The binder covered a largely helical surface of a NusB/RsmB/TIM44 domain-containing protein from Erysipelotrichales, where hydrophobic side chains lay beside an exposed stretch of loop backbone. Every structure and outcome here was computed, and none was measured.

Target sequence: MDRHTEREKSMICLYQELLTHRDLTTIVEDIYLNPLNEVSDFSKTLIFHSVANKERFIGYINNVLDDWTFDRLGYIEQAILLIACTEFDVQMAAAPVIIDEAILLAKKYGDEKAYKLINGVLDRL

Starting nanobody (VHH), numbered sequentially rather than by an antibody scheme: QVQLQESGGGLVQSGGSLRLSCAASRNDVNFIYMGWYRQAPGNQRELVASITSDGIIEYVDSVKGRFTISRDIAENTVYLQMNSLNPEDTAVYYCKGISESGGLRDDYWGKGTQVTVSS

Modelled complex:
Amino acid sequence: MDRHTEREKSMICLYQELLTHRDLTTIVEDIYLNPLNEVSDFSKTLIFHSVANKERFIGYINNVLDDWTFDRLGYIEQAILLIACTEFDVQMAAAPVIIDEAILLAKKYGDEKAYKLINGVLDRL
Amino acid sequence: QVQLQESGGGLVQSGGSLRLSCAASRNDVNFIYMGWYRQAPGNQRELVASITSDGIIEYVDSVKGRFTISRDIAENTVYLQMNSLNPEDTAVYYCKGISESGGLRDDYWGKGTQVTVSS
């Protein structure tokens, strides 16, 4: 499984948790079609580090949002931003890669305005 | 502006059934989530059942096997079939919808419908 696909599946896991509040381990096993212990460390970090540090990351994001707070963002956008914050925090990729991958997800799952919002936030983090 | 309207509440004897409906005032808003919540006097509002646009359904444990959530996407309507009602189900039932547009989330609540289950 390539890194882009791992980012995509990790984003979908966080999206479902944000929307439904289902058990995160159950969500991960459903999306990855594997027991949790067979999911890569890269994917597990994207998912569980994001949830463990969510409040700290919300604080960072709220400091750079102009007109809204994090809780007003769509759940797709919330999930993308949390994953990007994890990648910066853990230094899982170079900053341009983190931003480019987040924009690809925003374009696939959001709309034109969504990816510009994502880019504006991530450039200021 | 979209409004949610609940209907189907009322008085029913224990063991009875009710079917709640919640219709959106417009069909051009895509809800990614619709759900039923209830609030009894002196209590906080609690989730009863929810359904996502992807078909993920959740129930609170106390209603599993008795209540069924469904939706009609074309009519922007969500339903709650409530069977085997007991007095502990007595509450005001609220409909919730969540939509997304332009990267922003909007939450919508109905005004509620009373359900009263007599012993």

The binder's Ile32 and Tyr33 in CDR1 and Thr52 in CDR2 gathered around target Leu19, while its Ile56 and Glu58, also in CDR2, met target Gln16 and Arg22. CDR3, including positions 98 to 106, followed the target from Asp71 to Tyr75 and reached its Trp68 and Asp111. Each variant was made from the best design so far, the parent sequence.

## Variant 1

Relative to the parent sequence, Y33I, D54R, G102S and L104N greatly weakened the predicted association. No reliable pose emerged. Binder Tyr33 had rested on target Leu19, and binder Leu104 on target Trp68 and Leu73, so a polar asparagine against that hydrophobic pair was one plausible cost.

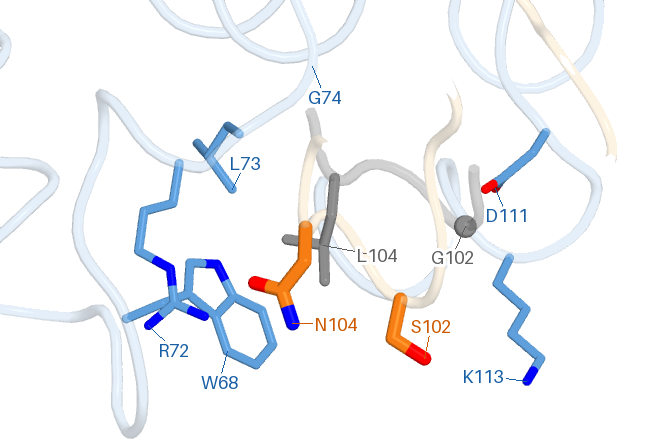
L104N and G102S near target Trp68, Leu73 and Asp111, with old side chains gray, new ones orange and target residues blue. These views use one predicted model apiece and draw its polar contacts as dashes; some don't hold up in repeat predictions, and the text doesn't count them.

## Variant 2

Per the model, Y33I, G102R, L104W and R105Y probably impaired recognition severely. Binder Arg105 had lain against target Tyr75 and hydrogen-bonded to the backbone of target Asp71 and Arg72. Adjacent aromatic rings may have crowded this loop, but the variant could not be placed with confidence.

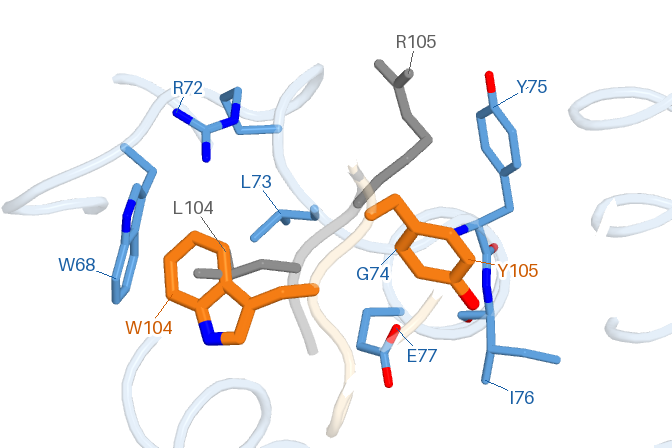
R105Y and L104W, overlaid on the parent's pose, near target Trp68, Arg72 and Tyr75.

## Variant 3

All told, the I32V, I98T, G103N and L104I variant was predicted to bind far more weakly. Its position was uncertain. Shortening binder Ile32 and Ile98 may have reduced their hydrophobic cover of target Leu19 and Tyr75, respectively.

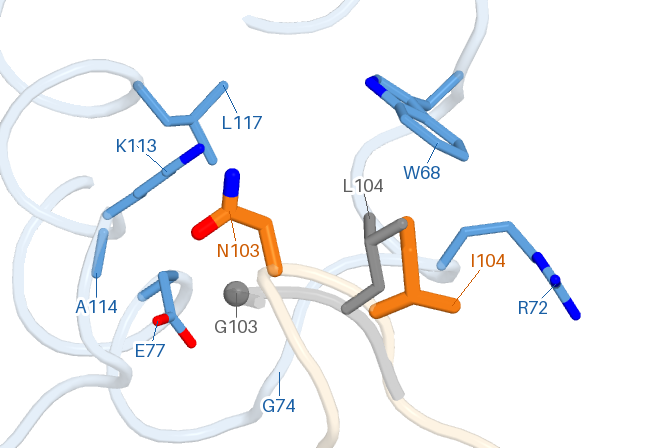
G103N and L104I near target Trp68, Gly74 and Glu77.

## Variant 4

Carrying E100Q and G103E, the binder was expected to bind worse than the parent sequence. Its Gln100 replaced a like-charge approach to target Glu77 with a hydrogen bond, but lost the bond to target Tyr75's backbone. Its Glu103 reached target Glu77 and Leu117, bringing negative charge near target Asp111, which lost its bond to binder Gly102. An acid probably suited these acidic surroundings poorly.

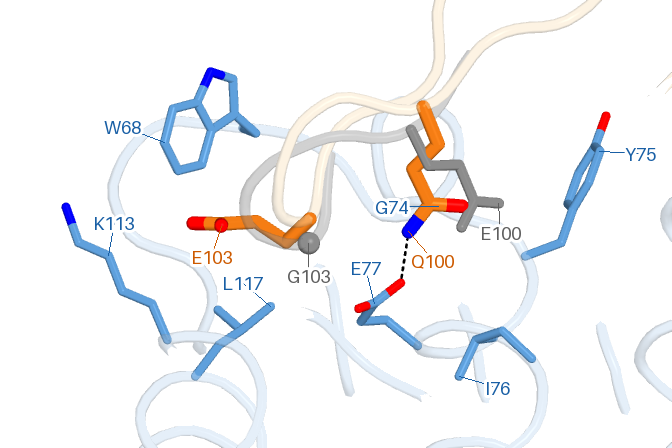
G103E and E100Q near target Tyr75, Glu77 and Leu117.

## Variant 5

Against the parent sequence, E100N and G103D sharply weakened the modelled association. There was no dependable pose to inspect. The shorter binder Asn100 may have fallen short of target Tyr75's backbone, while binder Asp103 would again have put an acid near target Glu77 and Asp111.

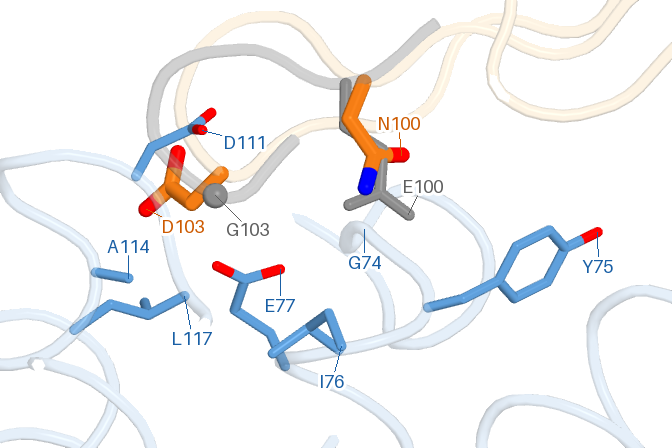
G103D and E100N near target Tyr75, Glu77 and Asp111.

## Variant 6

In the model, I56Y, S101N, L104G and R105M probably damaged recognition badly. The complex was poorly defined, but glycine would have removed the binder side chain covering target Trp68 and Leu73, and methionine could not have donated arginine's hydrogen bond to target Asp71.

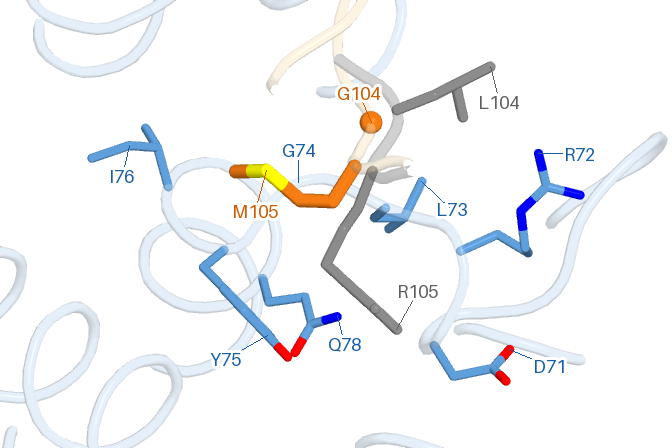
R105M and L104G, overlaid on the parent's pose, near target Asp71, Leu73 and Tyr75.

## Variant 7

Overall, the I56N and I98M variant was predicted to bind more weakly. Binder Asn56 let go of target Gln16, while binder Met98 kept target Tyr75 and extended to Leu19. CDR3 gained hydrogen bonds, but the binder's Ile32 and Thr52 lost their packing against target Leu19, as did its Glu58 against target Arg22. That loosening apparently outweighed the gains.

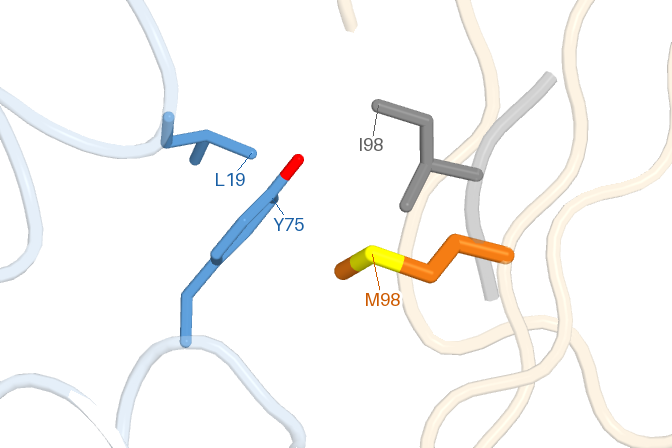
I98M near target Leu19 and Tyr75.

## Variant 8

With I32V, D54Y, I56E and I98V, the binder was expected to bind far worse than the parent sequence. It found no convincing placement. The isoleucines that had met target Leu19, Gln16 and Tyr75 all became smaller or charged, which plausibly eroded the packing.

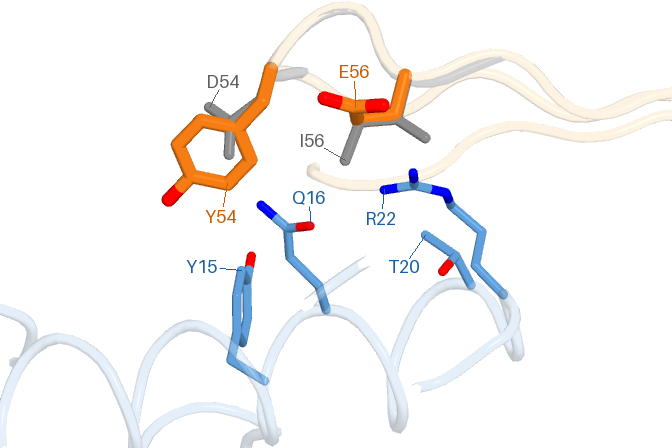
D54Y and I56E, overlaid on the parent's pose, near target Gln16 and Arg22.

## Variant 9

Relative to the parent sequence, Y33F, G102E, G103S and L104I left the predicted association about the same. Binder Phe33 still covered target Leu19, suggesting that the hydroxyl was dispensable. Binder Ser103 kept the backbone bond to target Gly74 and added hydrogen bonds to target Glu77 and Asp111, while binder Ile104 held target Trp68 but lost Leu73. The starting design remained the parent.

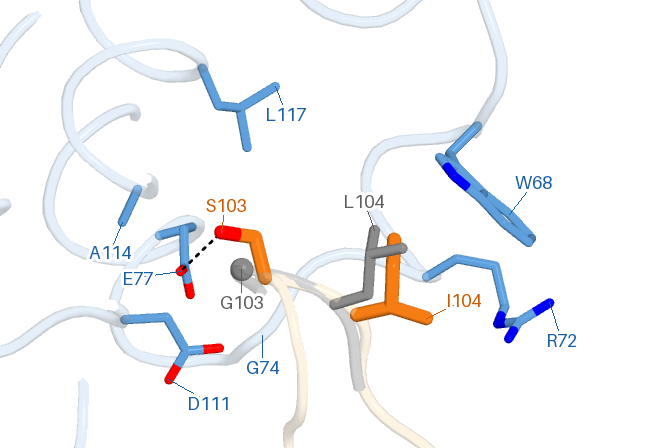
G103S and L104I near target Trp68, Glu77 and Asp111.

## Variant 10

Per the model, E58D and G103L probably enhanced recognition. Binder Leu103 kept the backbone bond to target Gly74 and settled among target Trp68, Glu77, Asp111, Ala114 and Leu117, apparently filling a hydrophobic pocket with an acidic rim. Binder Leu104 shifted from target Leu73 to Arg22, and binder Gly102 lost its bond to target Asp111. The shorter binder Asp58 gave up the salt bridge to target Arg22, so the new leucine was the likelier contributor, though it was not tested alone. Both edits were carried forward.

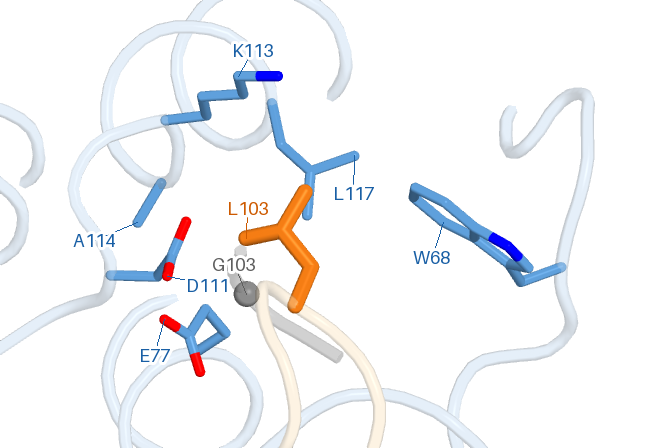
G103L among target Trp68, Glu77, Ala114 and Leu117.

## Variant 11

On balance, the I57T and R105S variant was predicted to bind much as before, and was not kept. Binder Ser105 lost the hydrogen bonds to target Asp71 and Tyr75 but gained one to target Leu73's backbone. It preserved the backbone pairing with target Arg22 and the packing against Tyr75, suggesting that arginine's length and charge were unnecessary. Binder Thr57 only grazed target Arg22.

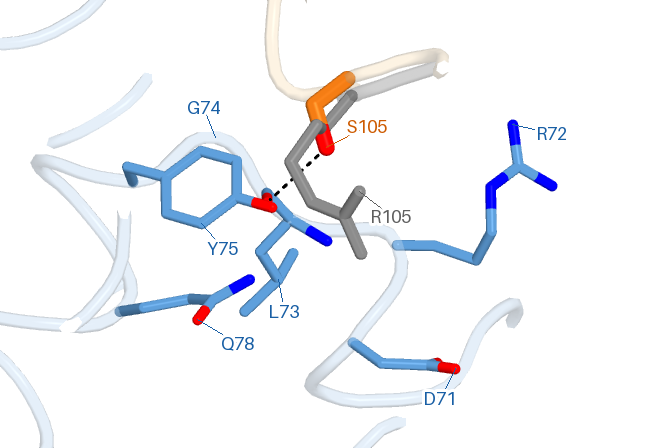
R105S near target Asp71, Arg72, Leu73 and Tyr75.

## Variant 12

Carrying V29I, S99L, S101E and R105S, the binder was expected to bind better than the parent sequence. Its Ser105 again held target Arg22's counterpart in the loop, Arg72, and lay against target Tyr75. Binder positions 29, 99 and 101 made no lasting target contact before or after, so the contacts did not explain the gain. All four edits were carried forward.

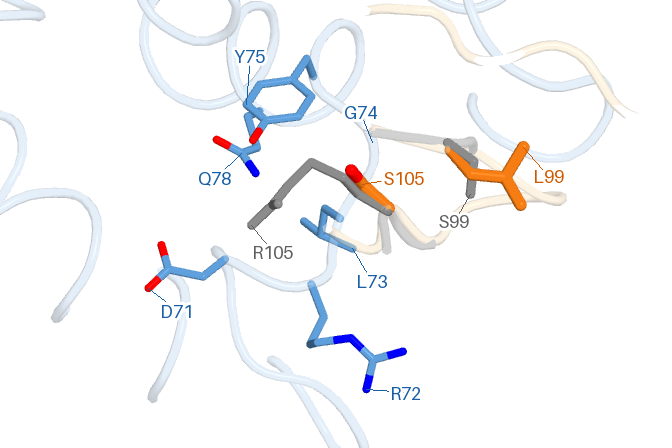
R105S and S99L near target Arg72 and Tyr75.

## Variant 13

Compared with the parent sequence, E100T and L103G greatly weakened the computed association. No trustworthy pose remained. Glycine would have emptied the pocket beside target Trp68 and Leu117, and threonine may have missed binder Glu100's bond to target Tyr75. Either could have contributed.

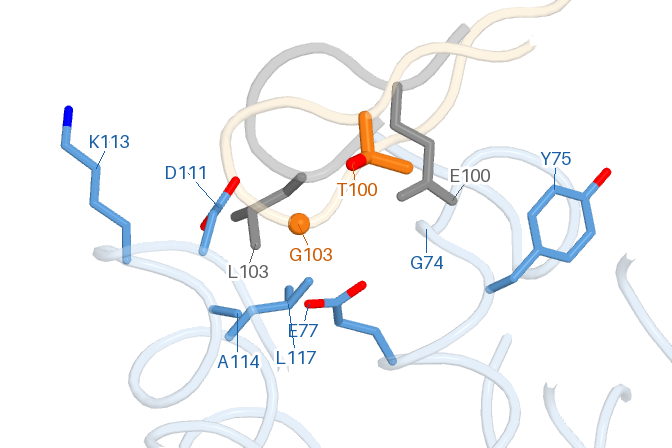
L103G and E100T near target Tyr75, Ala114 and Leu117.

## Variant 14

According to the model, I56L and L103I probably left recognition intact. Binder Leu56 still met target Gln16 and Arg22. Binder Ile103 lost target Glu77 and Lys113 but retained Trp68, Asp111, Ala114 and Leu117, suggesting that the pocket's hydrophobic core mattered most. Binder Ser105 exchanged its packing against target Tyr75 for a bond to target Leu73's backbone. Neither edit was kept.

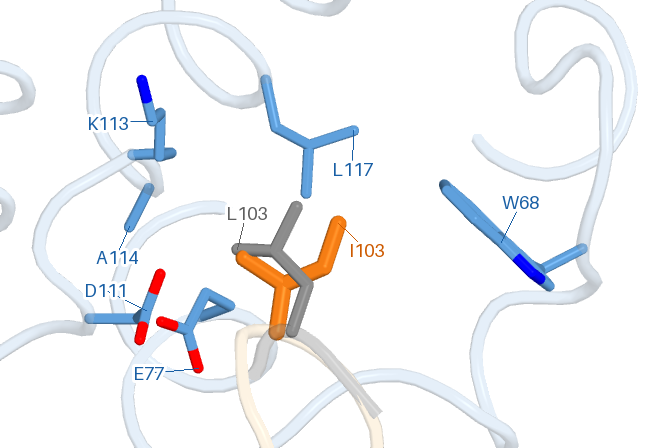
L103I among target Trp68, Ala114 and Leu117.

## Variant 15

All told, the Y33F, D58M, I98F and G102S variant was predicted to bind far more weakly. Its docking was unresolved. Binder Phe33 had been tolerated earlier, and binder positions 58 and 102 had only brushed the target, so crowding of target Tyr75 by binder Phe98 was a reasonable but unproven suspect.

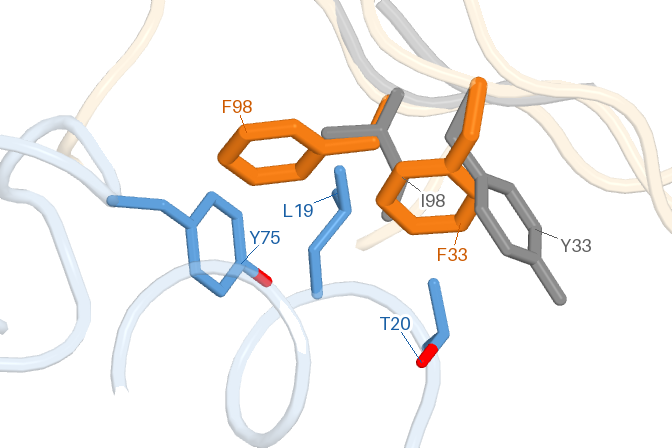
Y33F and I98F, overlaid on the parent's pose, near target Leu19 and Tyr75.

## Variant 16

With Y33N and E100N, the binder was expected to bind far worse than the parent sequence. Its Asn33 still touched target Leu19 and added a bond to that backbone, but probably offered less hydrophobic cover than a ring. Its Asn100 lost the bond to target Tyr75 and scarcely reached Gly74, and its Leu103 slipped off target Leu117.

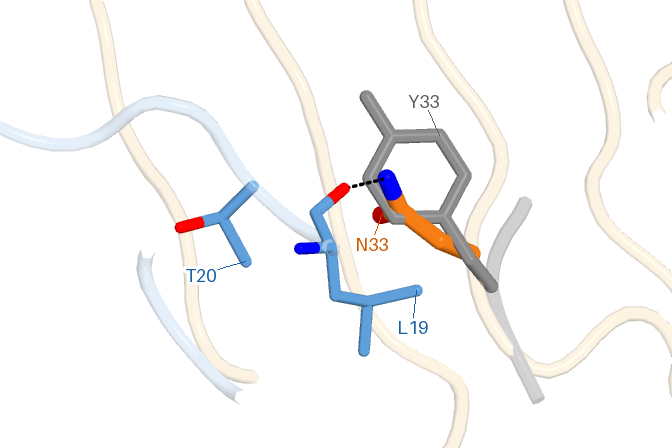
Y33N near target Leu19 and Thr20.

## Variant 17

Relative to the parent sequence, Y33M, T52A, G102S and D106Y greatly weakened the predicted association. The binder had no well-defined position. The edits removed the ring against target Leu19 and the charge behind binder Asp106's salt bridge to target Arg72, both plausible costs.

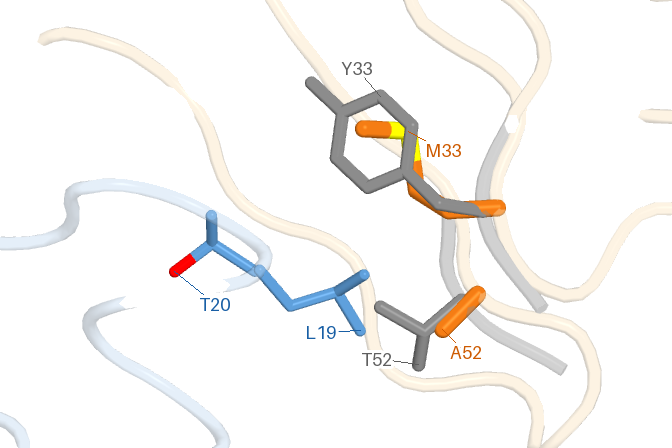
Y33M and T52A near target Leu19 and Thr20.

## The best design and what the target wants

Variant 12 was best overall, differing from the start by V29I, E58D, S99L, S101E, G103L and R105S. It was predicted to bind better than the starting design, with moderate confidence in its interface. Its Ser105 paired backbone to backbone with target Arg72; this loop arginine, and not Arg22 as written above, was also the partner of binder Leu104 in variant 10 and binder Ser105 in variant 11.

Final sequence: QVQLQESGGGLVQSGGSLRLSCAASRNDINFIYMGWYRQAPGNQRELVASITSDGIIDYVDSVKGRFTISRDIAENTVYLQMNSLNPEDTAVYYCKGILEEGLLSDDYWGKGTQVTVSS

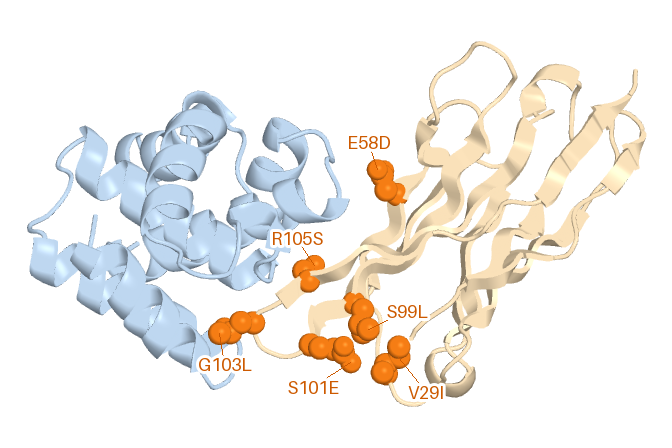
The whole final complex, with the target pale blue, the binder pale orange and side chains that differ from the start as orange spheres.

Because edits always came in groups, preferences at single positions remained inferences. The predictions favored leucine or isoleucine at binder position 103, seated among target Trp68, Ala114 and Leu117, and a similar aliphatic residue at binder position 104 against target Trp68. They favored keeping the backbone bonds from binder positions 103 and 105 to target Gly74 and Arg72, with serine sufficient at 105. Around these, the binder's Ile98 and Glu100 held target Tyr75, and its Asp106 paired with target Arg72. On the other patch, they favored binder Ile32 and an aromatic ring at 33 over target Leu19, with isoleucine or leucine at binder position 56 against target Gln16.

The predictions disfavored binders with an acid at 103, a polar, absent or very bulky side chain at 104, no ring at 33, a polar residue at 56, or any of the replacements tried for Ile98 and Glu100.